Mutations in a minibinder against the ribonuclease VapC

The target is the bacterial ribonuclease VapC. Its site is a mostly helical surface that mixes nonpolar patches with acidic side chains, and the binder is a 66-residue minibinder that meets it with two helices. All structures and changes in binding described here are computed, and none has been measured.

Target sequence: MTVTRLVDTNILVYRFDPRDPFKQHVAERILEKGLNAGDLVLPHQAIIEFVAAITRPRPDLGGQPLLSYADALQEAENLLDLFSVRYPDESILRTAMRGMAAYRLSWFDAHLWAYAEMSGAGEILSEDFEHGRRYGTVRVVDPFLVAANSVHELPPLYADTTGV

Starting binder sequence: MPEPTPAEQRRFLFRGILELIEARRPGVTDPEEIAEAALEAFEEFLEAKKRGEYATYAEWLRAQLA

Backbone model:
């Protein structure tokens, strides 16, 4: 049986971030495999956050965004069309408030958890949560940590580029 | 007039939310602020739905953008 996995905003952004080729590659693989397997859920709010994050002027890129607004909107529409998207509803809002109270989750973490819980996801894919921690039936998985622990499966040349 | 496909409805909702946020918070670029504004709009819809003013979020959103 496949485990449904909830994807956070940062994974969507990393696909277009040439500043971290390792995370870019991992994020690309997650979405490609997830599209084929049909086991990913994207929170609607994560796609909204993606458009803002990807188009934000970046000081370390000379004020340039990672994508133009037009390209970001096209990608957001592709995500809406290709993946299972969970929309907000009253149960998600109530669940997030309970997560903040019961687990002392931040506002963002509580909403991400609430989307996962209400979608029946077994995993949240995020680097911003504590890896391996459980909230009810939902386990946090840092996919970049998991991929790093599997680095012996990567070609040596690829490992060299991530080392420098 | 043909009914919109589910994909067309999803795109309308997404673009409409972005348009509403820009109208309410012009020039804001912080993704956290934008996500908060999107959820605040949804909460406003839920209150209006409880008052019987609107049945769906898309209906409410159209009224806000008119």

Each trial makes a mutation in the binder and is compared with the working design, meaning the best design up to that point.

1. I17A lowers predicted affinity sharply and is discarded. Ile17, in binder helix 1, rests against target Ile48, which alanine hardly reaches. The loss of this nonpolar packing probably outweighs a new contact between binder Leu46 and target Leu93.

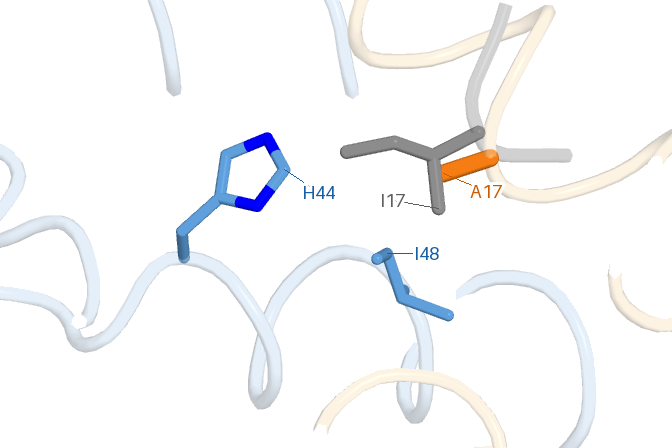
I17A beside target His44 and Ile48, with the old side chain in gray, the new one in orange and target residues in blue. These views use one predicted model apiece and draw its polar contacts as dashes; some don't hold up in repeat predictions, and the text doesn't count them.

2. I17H is expected to give a much weaker binder, so Ile17 stays. The variant cannot be placed reliably on the target. A flat, polar ring is plausibly a poor substitute for isoleucine against the aliphatic side chain of target Ile48.

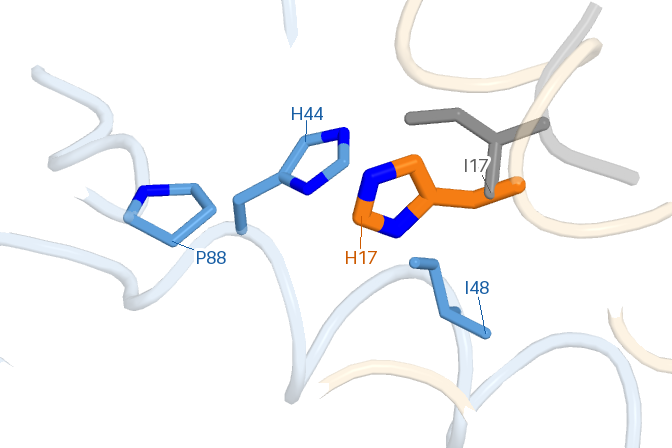
I17H beside target His44, Ile48 and Pro88.

3. With L46K, predicted binding is greatly reduced, and the mutation is dropped. Leu46, in binder helix 2, lies against target Glu90, while the lysine variant has no dependable modelled position. A positive charge would seem to suit this acidic neighbour, so the contacts do not explain the result.

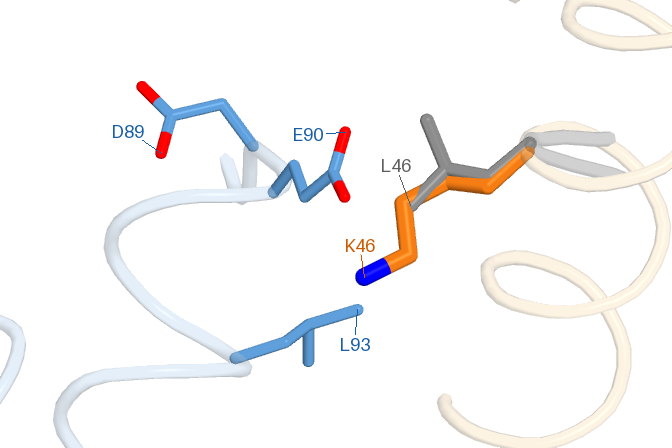
L46K, overlaid on the earlier design's pose, with target Asp89, Glu90 and Leu93.

4. E43D is far inferior by the score and is not kept. Glu43, in binder helix 2, only grazes target Leu93, yet shortening it leaves the binding mode uncertain. The charge is preserved, so the cause may lie in aspartate's shorter reach or its weaker tendency to form a helix.

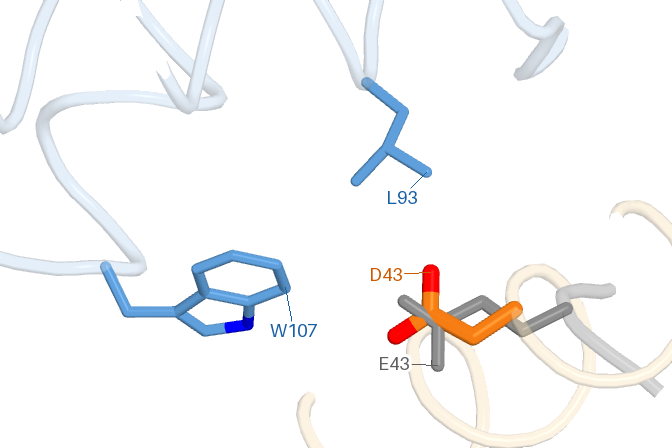
E43D with target Leu93 and Trp107.

5. Predicted affinity falls steeply with L18K, which is set aside. Leu18, in binder helix 1, sits at the edge of contact with target Ile48, Val51, Tyr69 and Leu73. No reliable complex emerges for the variant, perhaps because this nonpolar patch accommodates a charge poorly.

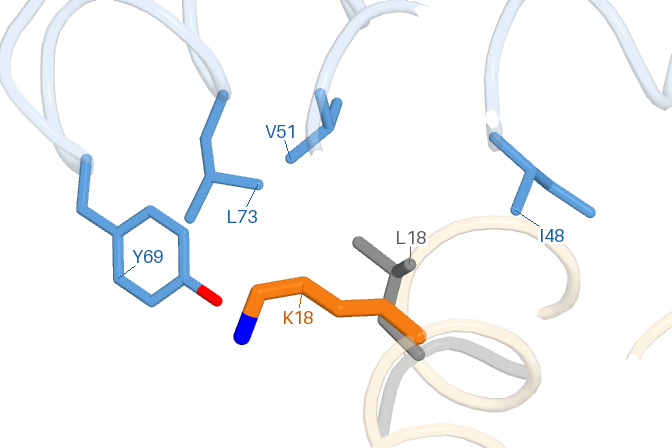
L18K with target Ile48, Val51, Tyr69 and Leu73.

6. L18I greatly reduces predicted binding, and Leu18 remains. The variant's placement against the same target patch is unresolved. Isoleucine matches leucine in size and nonpolar character but branches nearer the backbone, which suggests that shape matters here even though the original contacts are light.

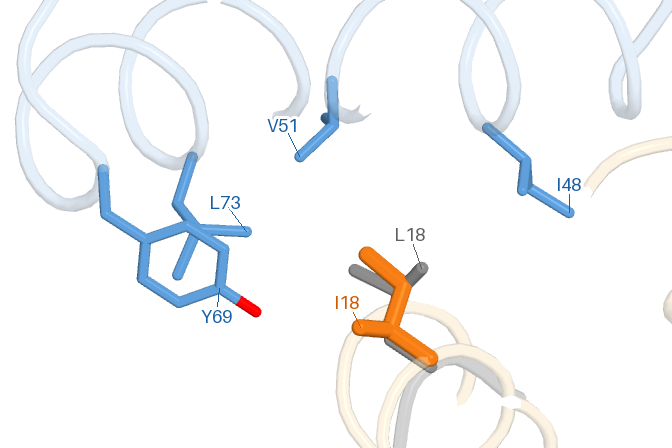
L18I with target Ile48, Val51, Tyr69 and Leu73.

7. K50H leaves predicted binding essentially unchanged, and Lys50 is retained. In binder helix 2, its salt bridge to target Glu90 gives way to a hydrogen bond from histidine, while binder Ala35 gains contact with target Phe108. Either polar interaction with the carboxylate appears to serve.

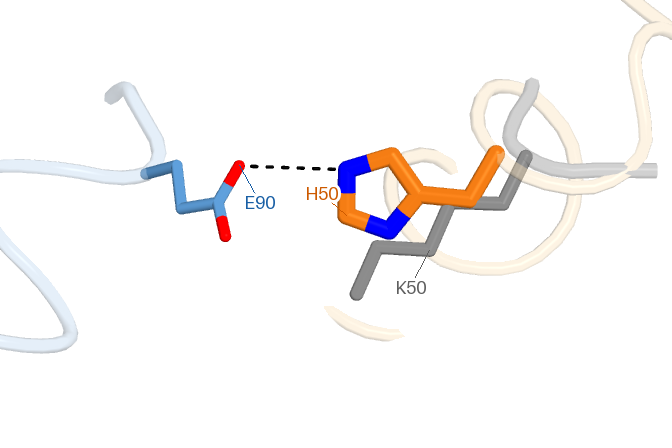
K50H with target Glu90.

8. F14L raises predicted affinity substantially, and the variant becomes the working design. Phe14, in binder helix 1, contacts target Ile47, Ile48, Val51, Ala76 and Leu80, of which leucine keeps Ala76 and Leu80. Elsewhere, binder Arg10, Leu18 and Glu36 gain packing against target Leu80, Val51 and Phe108, respectively. The smaller side chain may still fill this nonpolar patch adequately while letting the rest of the binder settle closer.

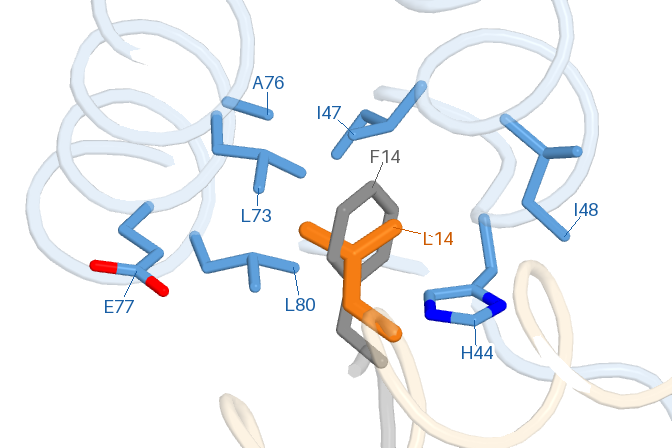
F14L among target Ile47, Ile48, Ala76 and Leu80.

9. L18W is expected to make a far weaker binder and is rejected. Binder Leu18 now sits against target Val51, whereas the tryptophan variant finds no trustworthy placement. The indole is probably too bulky, and together with the lysine and isoleucine results this points to a specific preference for leucine's shape.

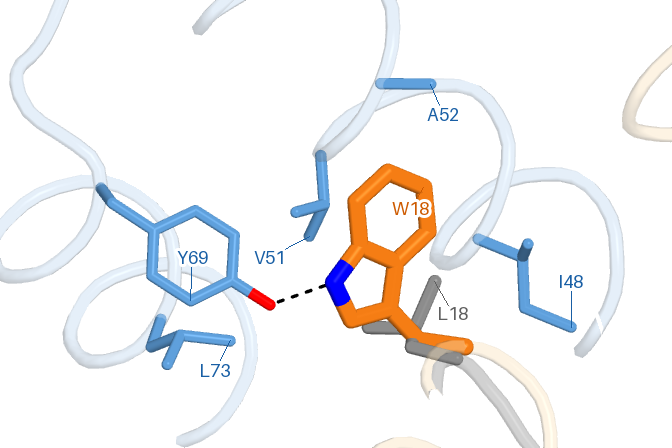
L18W with target Ile48, Val51, Ala52, Tyr69 and Leu73.

10. With L39V, predicted binding is improved, and the mutation joins F14L in the working design. Leu39, in binder helix 2, touches target Gln45, Trp107 and His111. Valine keeps only Trp107, and binder Leu14 gains contact with target Ile47. A compact side chain here may allow better seating across the interface, despite its smaller local footprint.

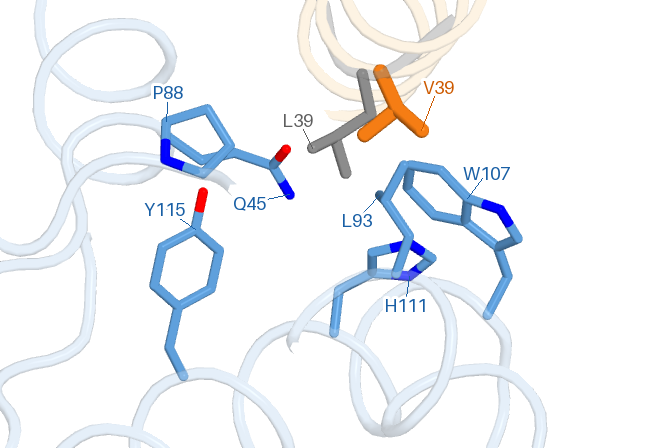
L39V with target Gln45, Trp107 and His111.

11. L46N is about level with the working design by the score and is not adopted. Asparagine keeps the contact that binder Leu46 makes with target Glu90 and adds target Leu93, which binder Glu43 also now meets. The position evidently need not be nonpolar, although it does not accept lysine.

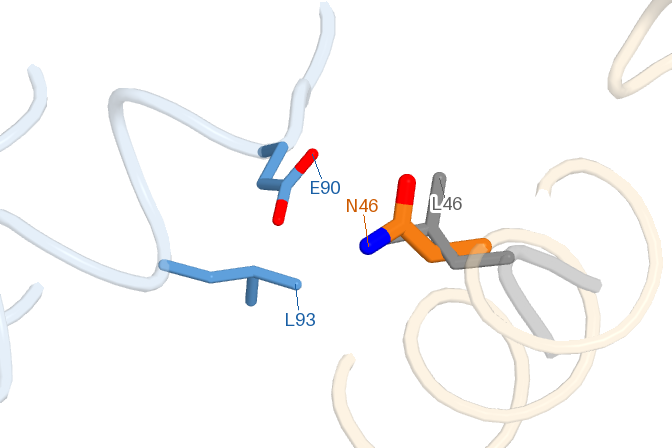
L46N with target Glu90 and Leu93.

12. Predicted affinity holds roughly steady with E32Q, so Glu32 stays. This residue in binder helix 2 leans on target Phe108, which glutamine only brushes. Neither the negative charge nor the closeness of that contact seems to contribute much.

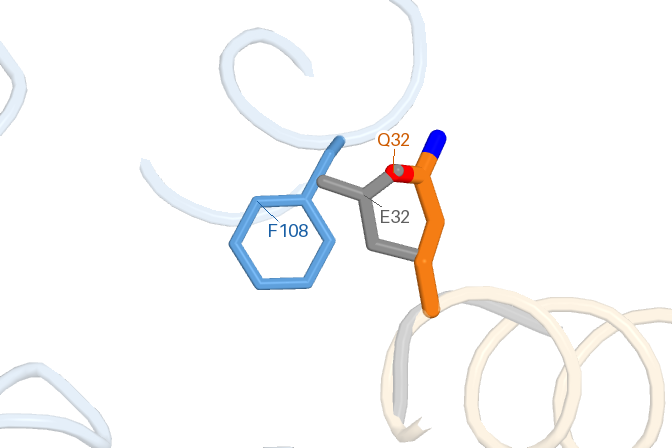
E32Q with target Phe108.

13. L14K causes a large fall in predicted affinity and is discarded. Binder Leu14 nestles against target Ile47, Ala76 and Leu80, while the lysine variant cannot be positioned with confidence. The likely penalty is that of burying a charged group among nonpolar side chains.

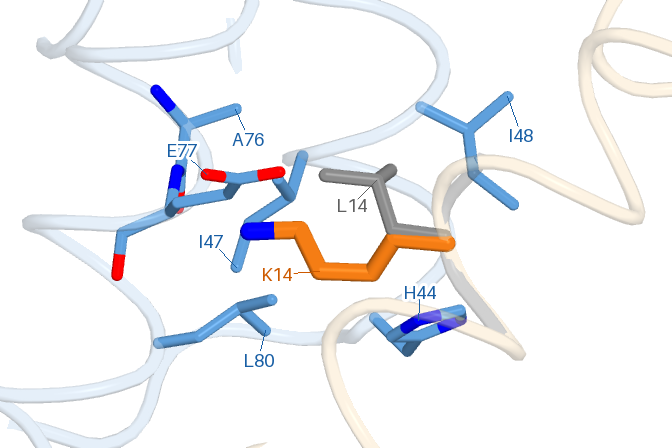
L14K, overlaid on the earlier design's pose, with target Ile47, Ala76, Glu77 and Leu80.

14. F42Q is markedly inferior by the score, and Phe42 is kept. From binder helix 2, its ring spans target Pro88, Asp89 and Leu93, whereas glutamine retains only Pro88. Other contacts shift too: binder Ala38 and Glu43 gain target Ile48 and Leu93, respectively, binder Ala35 loses target Gln45, and binder Leu46 moves from target Glu90 to Asp89. These adjustments apparently cannot replace a broad nonpolar face against the target's loop and adjoining helix.

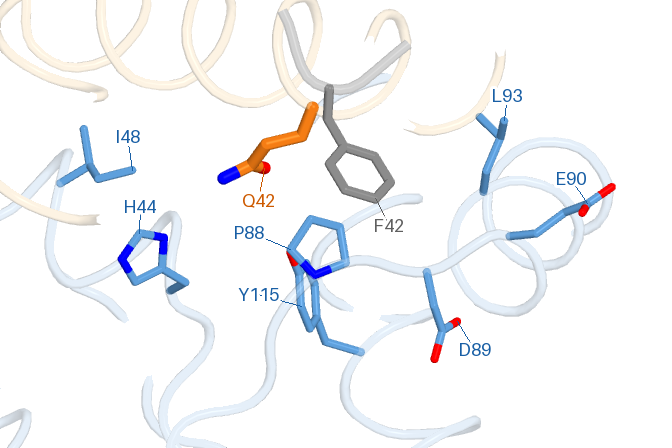
F42Q with target Pro88, Asp89, Glu90 and Leu93.

15. L14V strongly reduces predicted binding and is dropped. Valine keeps target Ile47 and picks up Ile48, but loses leucine's contacts with Ala76 and Leu80. Binder Leu18 and Ala35 gain target Ile48 and Phe108, respectively, while binder Arg15 loses its salt bridge to target Glu77 and binder Pro31 parts from target Ala52. Valine seems too short for this patch, so the binder may shift at the expense of other interactions.

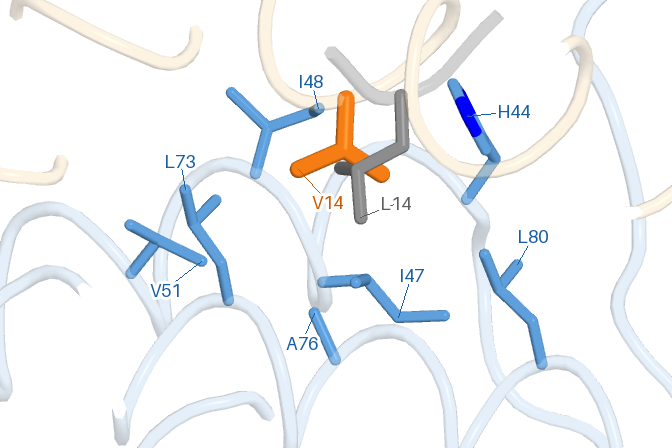
L14V among target Ile47, Ile48, Ala76 and Leu80.

16. V39F is expected to yield a weaker binder, so Val39 remains. Valine touches only target Trp107, while phenylalanine also reaches target Gln45, Leu93, His111 and Tyr115. As with leucine at this position, wider contact brings no benefit, possibly because the added bulk hinders the seating of helix 2.

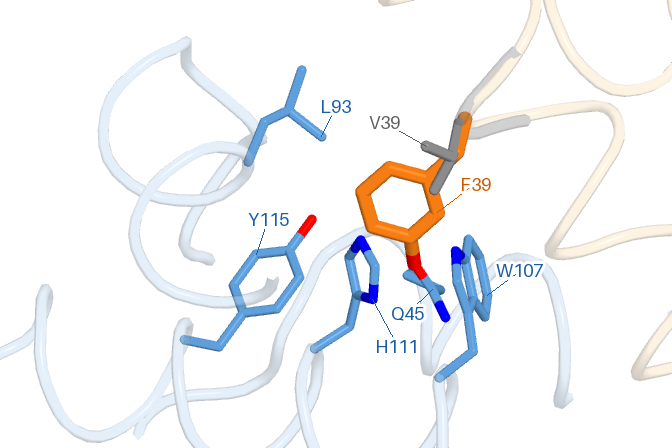
V39F with target Gln45, Leu93, Trp107, His111 and Tyr115.

17. Predicted affinity falls with L13Y, which is not kept. At this position in binder helix 1, both leucine and tyrosine lie against target Tyr87, but the variant loses the contact between binder Leu14 and target Ile47. The larger ring may displace its neighbour without gaining a new partner.

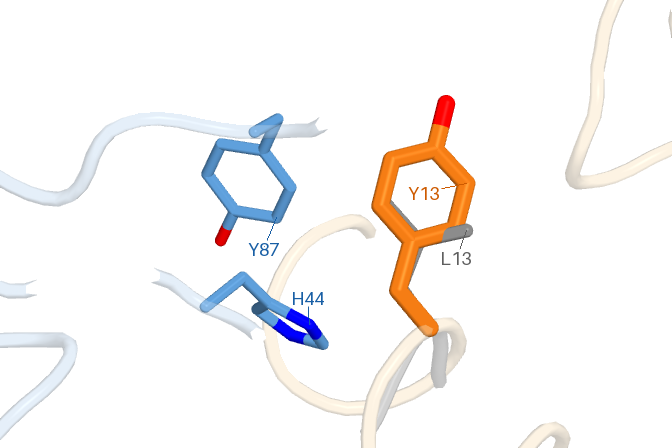
L13Y with target His44 and Tyr87.

The best design overall is F14L+L39V. It is expected to be a much stronger binder than the starting design, and its interface is modelled with confidence.

Final binder sequence: MPEPTPAEQRRFLLRGILELIEARRPGVTDPEEIAEAAVEAFEEFLEAKKRGEYATYAEWLRAQLA

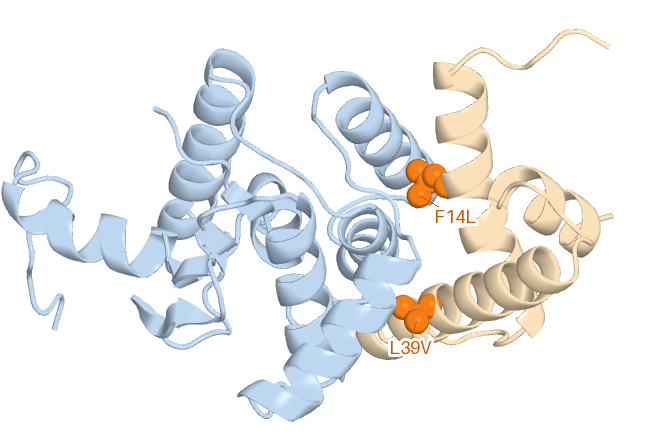
The final complex, with the target in pale blue, the binder in pale orange and the side chains of F14L+L39V as orange spheres.

The predictions favor a binder whose nonpolar side chains match this site in size and shape. In helix 1, that means Leu14 against target Ile47, Ala76 and Leu80, Ile17 against target Ile48, and Leu18 against target Val51, with Leu13 preferred to tyrosine beside target Tyr87. Binder Arg10, Arg11 and Arg15 border this core with salt bridges to target Asp81 and Glu77, although no trial mutates them. In helix 2, the predictions favor aromatic Phe42 across target Pro88, Asp89 and Leu93, compact Val39 against target Trp107, and glutamate over aspartate at position 43. Binder positions 32, 46 and 50 have some latitude, tolerating glutamine, asparagine and histidine, respectively.

The choices predicted to weaken binding are lysine at binder positions 14, 18 or 46, aromatic bulk at 13, 14, 18 or 39, valine at 14, isoleucine at 18, alanine or histidine at 17, and glutamine at 42. On this surface, how well a side chain fits appears to matter more than how many target residues it touches.